# Nanobody design against a Marseillevirus protein

The target is a bacteriophage T5 Orf172 DNA-binding domain-containing protein from Marseillevirus, possibly just one domain of it.

Target sequence: MGHVYLVSKPCFAENVVKVGKTESLVCRMRSYGKGATWYRICFTKDCHAKEKEIIKAFSKNFSLVEGNEYFSVSSVEEAIRIFDSTVTCTFTQEEDAPLF

The binder is a nanobody with this starting sequence: EVQLVESGGGTVQPGGSLRLSCEVSGTFIRIALMGWDRQAPGKQRELVATITNGGTINYADSVKGRFAISRDKDKNTVYLEMNNLKPEDTAVYYCDVIIKDLILGPHGFSWGQGTQVTVSS

The predicted pose of the binder on its target:
Amino acid sequence: MGHVYLVSKPCFAENVVKVGKTESLVCRMRSYGKGATWYRICFTKDCHAKEKEIIKAFSKNFSLVEGNEYFSVSSVEEAIRIFDSTVTCTFTQEEDAPLF
Amino acid sequence: EVQLVESGGGTVQPGGSLRLSCEVSGTFIRIALMGWDRQAPGKQRELVATITNGGTINYADSVKGRFAISRDKDKNTVYLEMNNLKPEDTAVYYCDVIIKDLILGPHGFSWGQGTQVTVSS
Repeated sequence: MGHVYLVSKPCFAENVVKVGKTESLVCRMRSYGKGATWYRICFTKDCHAKEKEIIKAFSKNFSLVEGNEYFSVSSVEEAIRIFDSTVTCTFTQEEDAPLF
Repeated sequence: EVQLVESGGGTVQPGGSLRLSCEVSGTFIRIALMGWDRQAPGKQRELVATITNGGTINYADSVKGRFAISRDKDKNTVYLEMNNLKPEDTAVYYCDVIIKDLILGPHGFSWGQGTQVTVSS
């Protein structure tokens, strides 16, 4: 049980985003700081497996900048579209229980 | 933009009680989660309690049975009732919020300046 997410920070270059997962959403969000922009947060039963699926999809469409999780994307909108095609989840379904 | 103002901190003797408040203001679509974390001297910041928009509550094990989180949705205010306080509870307490500031847009995480709680004899 956990979340997969798509996030950027002010210190990232333009159109660089990170794909990640967490089993402790609040702690993870705090570690990124106040200025982070969380384009998507999706609750999933197996966040480890789901993150791998998203990273695989991003690797086919975008360039890695650093490690396995940072991508230089053509646009944030395109990154969101690919994320959404891999993960069918809205925060609103789990809005009242983001820690499930 | 979101502002958080914590209040209610202070110095108490062991076994005492305090009630923290935090009011959230600014521009946002909704608050998804409100909560409290704390940072003691020389320690990492740790989550204390959370409450979701739907009322789901979670506590750190170290405060279960002693602390109670609640909120007033109409005022966008979260409270932390702290009872049977111990020296180990001495920390700066921060109010946290997860917000959604656009209908289909991103989420943000923010916290306030913090309020000092000191438990000493």

The site on the target includes a helix bearing Val26, Met29 and Arg30, a loop with Gly33 and Lys34, strand residues between Thr37 and Ile41, and the C-terminal stretch from Phe91 to Phe100. Numbering is sequential along each chain and follows no antibody scheme. All structures, and every verdict on whether binding rises, falls or holds, are computed rather than measured. Each candidate makes one swap in the parent sequence, the best design so far.

1. Should tryptophan in place of the binder's Phe109 weaken binding? Yes, the prediction is far worse. In CDR3, phenylalanine rests against target Val26, Met29 and Arg30. Tryptophan yields no reliable placement of the binder, so its contacts are unknown, though its larger ring may not fit against the helix. Phe109 stays.

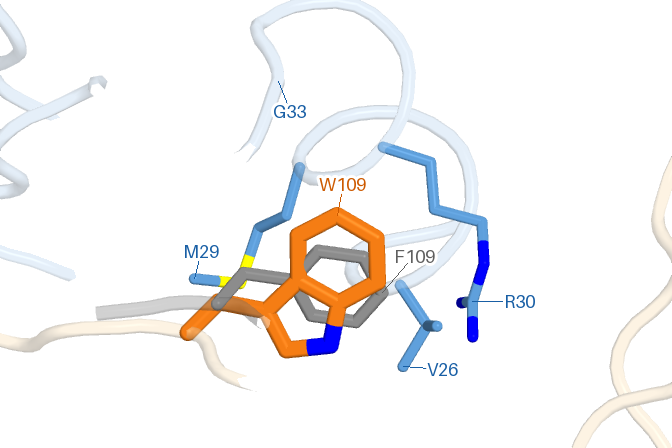
Tryptophan (orange) in place of Phe109 (gray), with target Val26, Met29, Arg30 and Gly33 (blue). Dashes in these pictures mark polar contacts in a single prediction; the text counts only contacts that most of the models share.

2. Is it true that leucine in place of the binder's Ala32 would impair recognition? Not true; predicted recognition improves. Alanine at this CDR1 position has no lasting contact, whereas leucine reaches target Leu99, probably burying more nonpolar surface. Leu32 joins the parent sequence.

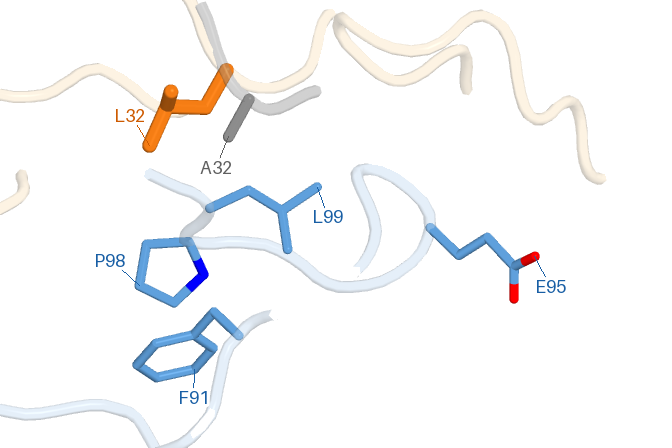
Leucine in place of Ala32, with target Phe91, Glu95, Pro98 and Leu99.

3. Is serine in place of the binder's Gly54 a swap to regret? Not really; modelled binding is about the same. This CDR2 position trades a faint contact with target Glu94 for one with Asp96, and neither seems to contribute much. Gly54 is kept.

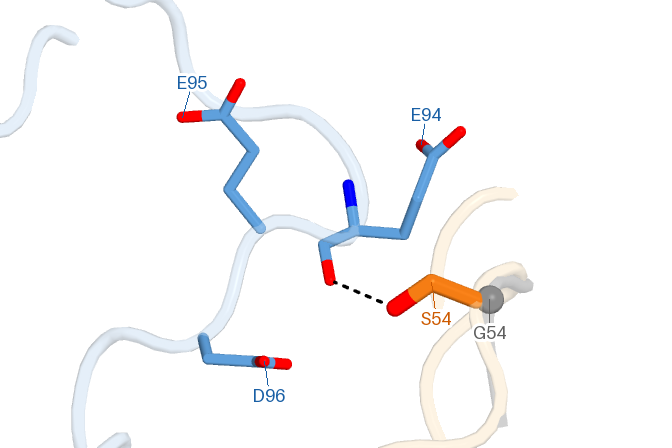
Serine in place of Gly54, with target Glu94, Glu95 and Asp96.

4. How is binding affected by threonine in place of the binder's Pro106? Positively, according to the prediction. In the parent sequence, this CDR3 proline lies against target Thr37, while threonine meets both Thr37 and Tyr39. Threonine favors an extended backbone, which may suit a position alongside a target strand. Thr106 is carried forward.

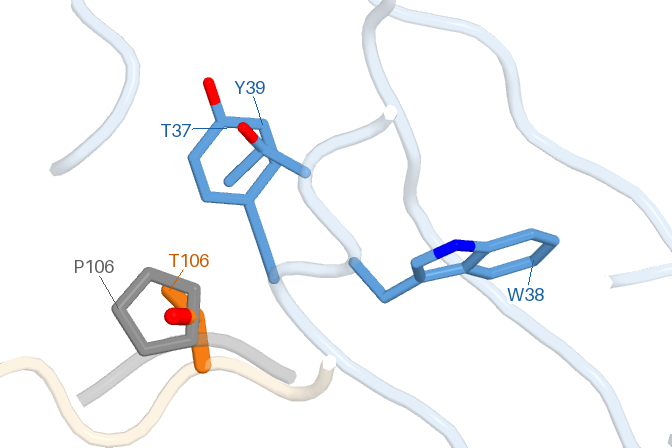
Threonine in place of Pro106, with target Thr37, Trp38 and Tyr39.

5. Is the candidate with phenylalanine in place of Asn58 worse at binding than the parent sequence? No, they are predicted to be comparable. The CDR2 asparagine has no consistent partner, while the new ring leans on target Phe100. A contact with the very end of the chain may be too mobile to help. Asn58 remains.

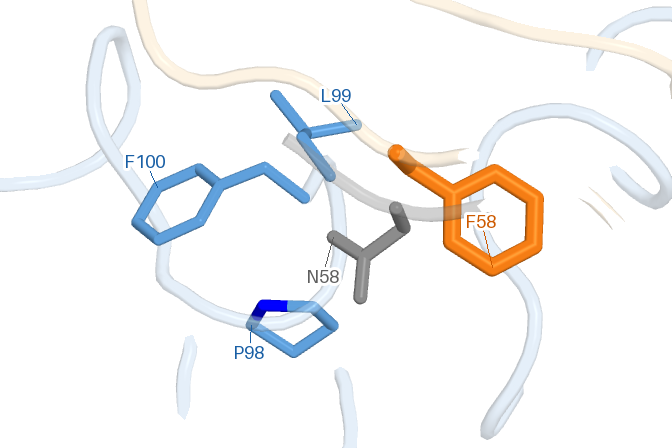
Phenylalanine in place of Asn58, with target Pro98, Leu99 and Phe100.

6. Is phenylalanine in place of the binder's Thr56 bad news? No, it is neither good nor bad for computed binding. Neither side chain at this CDR2 position keeps hold of the target, so the ring apparently goes unused. Thr56 stays.

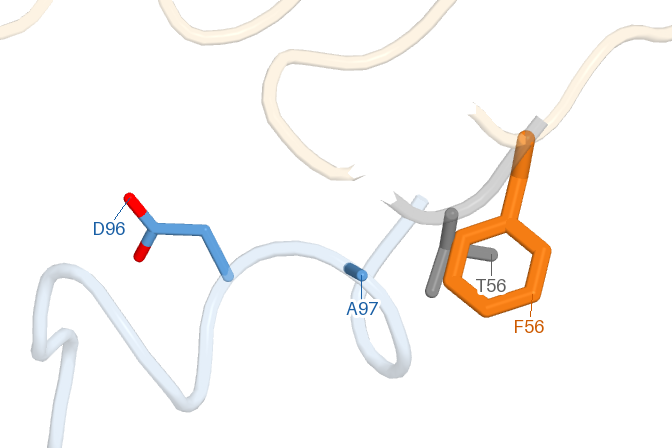
Phenylalanine in place of Thr56, with target Asp96 and Ala97.

7. Should the candidate with arginine in place of Phe109 bind less well? Yes, it is expected to be worse than the parent sequence. Arginine gives up the ring's contacts with target Val26 and Met29, lying against Arg30 and Gly33. It hydrogen-bonds to the backbone of target Arg30 but brings two positive charges together. The binder shifts, its Leu47 moving from target Val26 to Arg30 and its Arg45 drawing away from that residue's charge. Lost nonpolar contact and new repulsion probably outweigh the gains. Phe109 is retained.

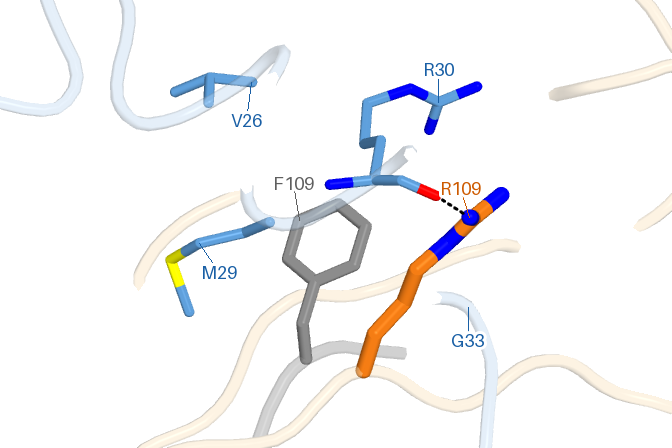
Arginine in place of Phe109, with target Val26, Met29, Arg30 and Gly33.

8. Arginine in place of the binder's Leu33 would impair recognition: true? True, predicted recognition suffers. Like the CDR1 leucine, arginine contacts target Val26, but its charge sits near target Arg30. As the binder moves, its Leu47 and Phe109 lose Val26, while its Leu32, Ile98 and Thr106 gain target Phe100, Val26 and Trp38, respectively. A charge seems to unsettle this nonpolar cluster. Leu33 stays.

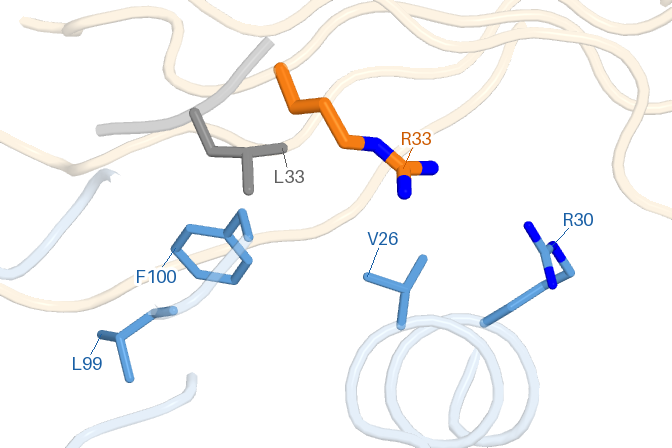
Arginine in place of Leu33, with target Val26, Arg30, Leu99 and Phe100.

9. Would you regret ordering glutamate in place of the binder's Leu33? Probably; computed binding gets far worse. Glutamate only grazes target Val26, where leucine sits snugly. The binder repositions, its Arg30 hydrogen-bonding to the backbone of target Glu95 and its Lys100 forming a salt bridge with that residue, but these do not compensate. Since both charges fare badly, position 33 likely needs a nonpolar side chain. Leucine is kept.

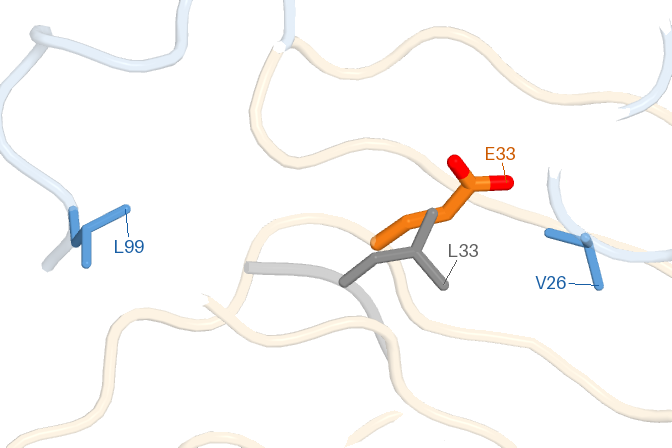
Glutamate in place of Leu33, with target Val26 and Leu99.

10. How does tyrosine in place of the binder's Thr52 affect binding? Hardly at all, in the prediction. The CDR2 threonine has no stable contact in the parent sequence. Tyrosine brushes target His3 and Leu25 as the binder shifts, presumably too lightly to matter. Thr52 remains.

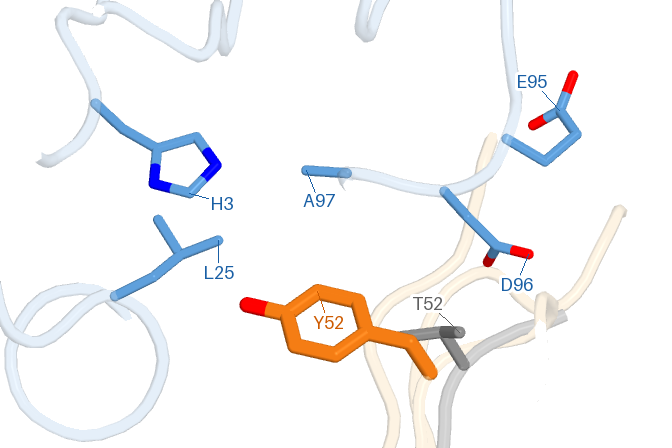
Tyrosine in place of Thr52, with target His3, Leu25 and Glu95 to Ala97.

11. Is the candidate with methionine in place of Ile98 a worse binder? No, its modelled binding is comparable. Both side chains at this CDR3 position nestle against target Leu25 and Met29, suggesting that either nonpolar shape serves. Ile98 stays.

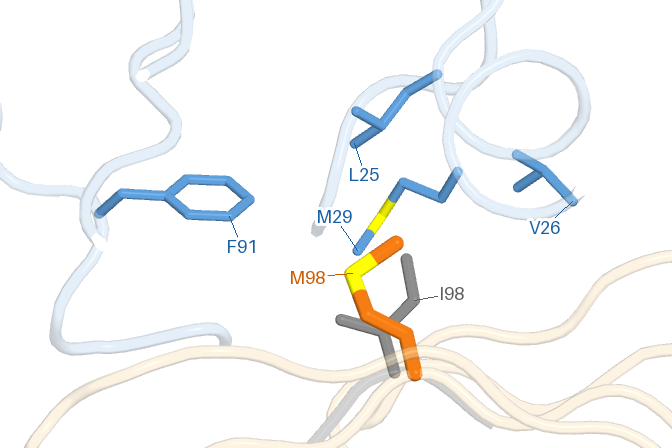
Methionine in place of Ile98, with target Leu25, Val26, Met29 and Phe91.

12. Does alanine in place of the binder's Gly55 spell trouble? No, expected binding is much the same. The binder sits differently, but neither residue at this CDR2 position engages the target consistently. Gly55 is retained.

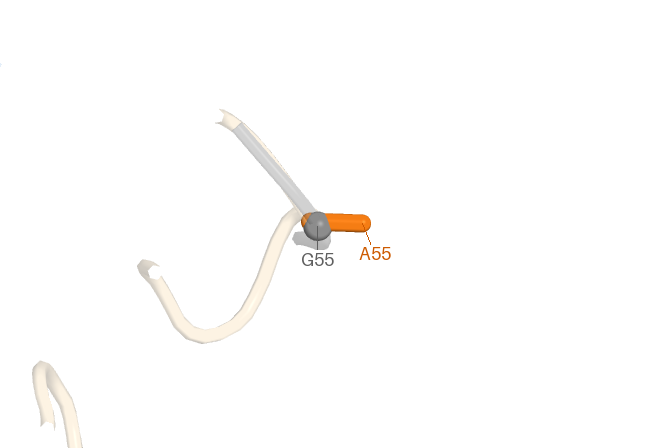
Alanine in place of Gly55, with the old binder laid onto the new pose and no target residue near enough to draw.

13. Should arginine in place of the binder's Gly55 weaken binding? No, it is predicted to roughly match the parent sequence. The binder shifts again, yet arginine finds no more of a lasting partner than glycine does, suggesting that this position lies outside the interface. Glycine stays.

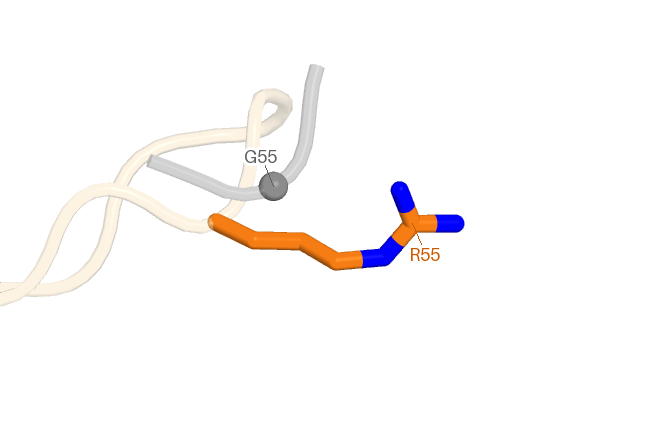
Arginine in place of Gly55, with no target residue near enough to draw.

14. Is it true that phenylalanine in place of the binder's Thr106 would impair recognition? Not true; computed recognition holds steady. The ring keeps threonine's contacts with target Thr37 and Tyr39 and adds Ile80. There appears to be room for bulk here, but no reward for it. Thr106 is kept.

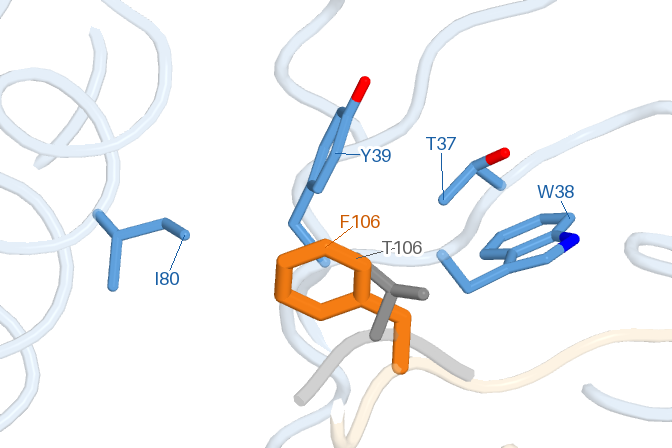
Phenylalanine in place of Thr106, with target Thr37, Trp38, Tyr39 and Ile80.

15. Would leucine in place of the binder's Thr52 be cause for regret? Not really; predicted binding is essentially unchanged. Where threonine has no firm contact, leucine meets target Glu94, Glu95 and Leu99. Two of these are charged and may offer a nonpolar side chain little. Thr52 stays.

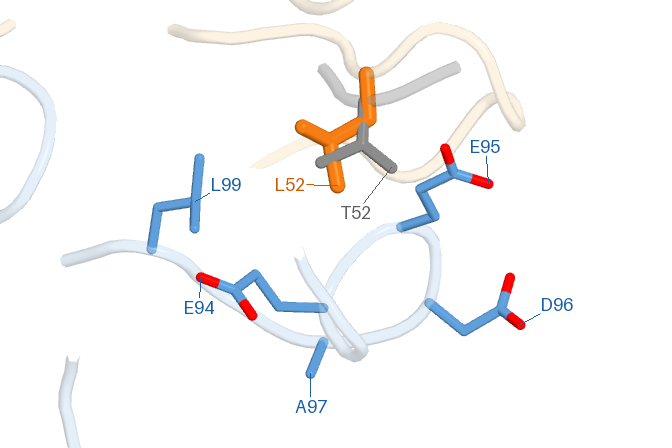
Leucine in place of Thr52, with target Glu94 to Ala97 and Leu99.

16. Is tyrosine in place of the binder's His107 bad news? No, it is good news for modelled binding. This CDR3 position keeps its main-chain hydrogen bond to the backbone of target Trp38 and its contact with Ile41. Tyrosine also reaches target Phe91, so its larger ring may cover that nonpolar patch better. Tyr107 is adopted.

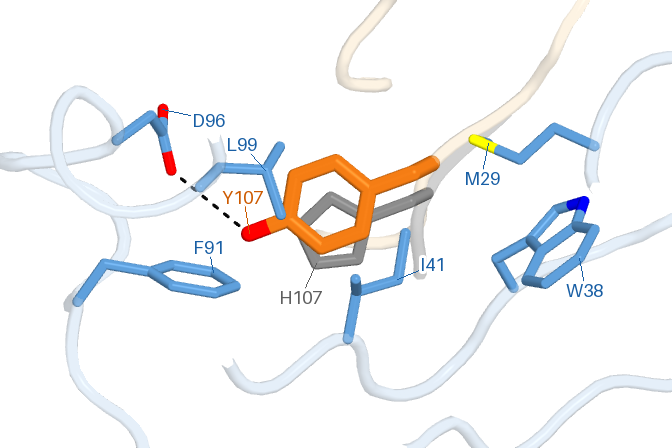
Tyrosine in place of His107, with target residues including Trp38, Ile41 and Phe91.

The best design combines Leu32, Thr106 and Tyr107. It is predicted to bind far better than the starting nanobody, and its interface is modelled with confidence.

Final sequence: EVQLVESGGGTVQPGGSLRLSCEVSGTFIRILLMGWDRQAPGKQRELVATITNGGTINYADSVKGRFAISRDKDKNTVYLEMNNLKPEDTAVYYCDVIIKDLILGTYGFSWGQGTQVTVSS

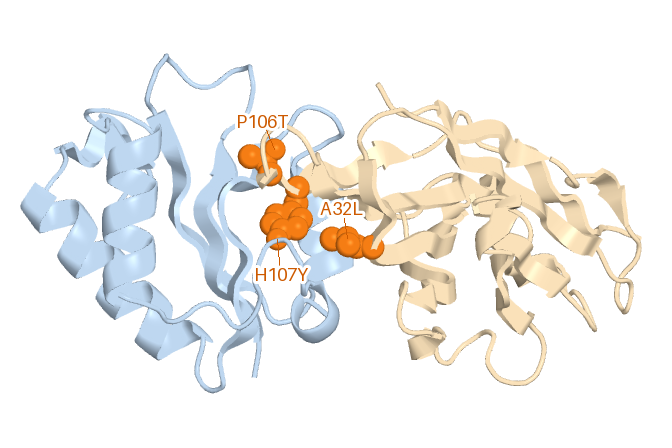
The final complex, with the target pale blue, the binder pale orange and its Leu32, Thr106 and Tyr107 side chains as orange spheres.

At the target helix, the predictions favor a nonpolar cluster: binder Leu33, Leu47 and Phe109 around target Val26, with isoleucine or methionine at 98 beside target Met29. Nearby, binder Asp37 forms a salt bridge with target Arg30, and binder Trp111 covers target Gly33 and Lys34, although no candidate tests the framework positions 37, 47 and 111.

Along the target strand, they favor threonine or phenylalanine over proline at binder position 106, and tyrosine at 107 with its backbone paired to target Trp38. Leucine is preferred to alanine at binder position 32. Contacts explain these gains only partly: the starting nanobody already reaches target Tyr39 and Phe91, and the contact between binder Leu32 and target Leu99 is not evident in the final complex.

The predictions argue against either charge at binder position 33 and against arginine or tryptophan at 109. The swaps tried in CDR2 bring no computed benefit, even when they add contacts.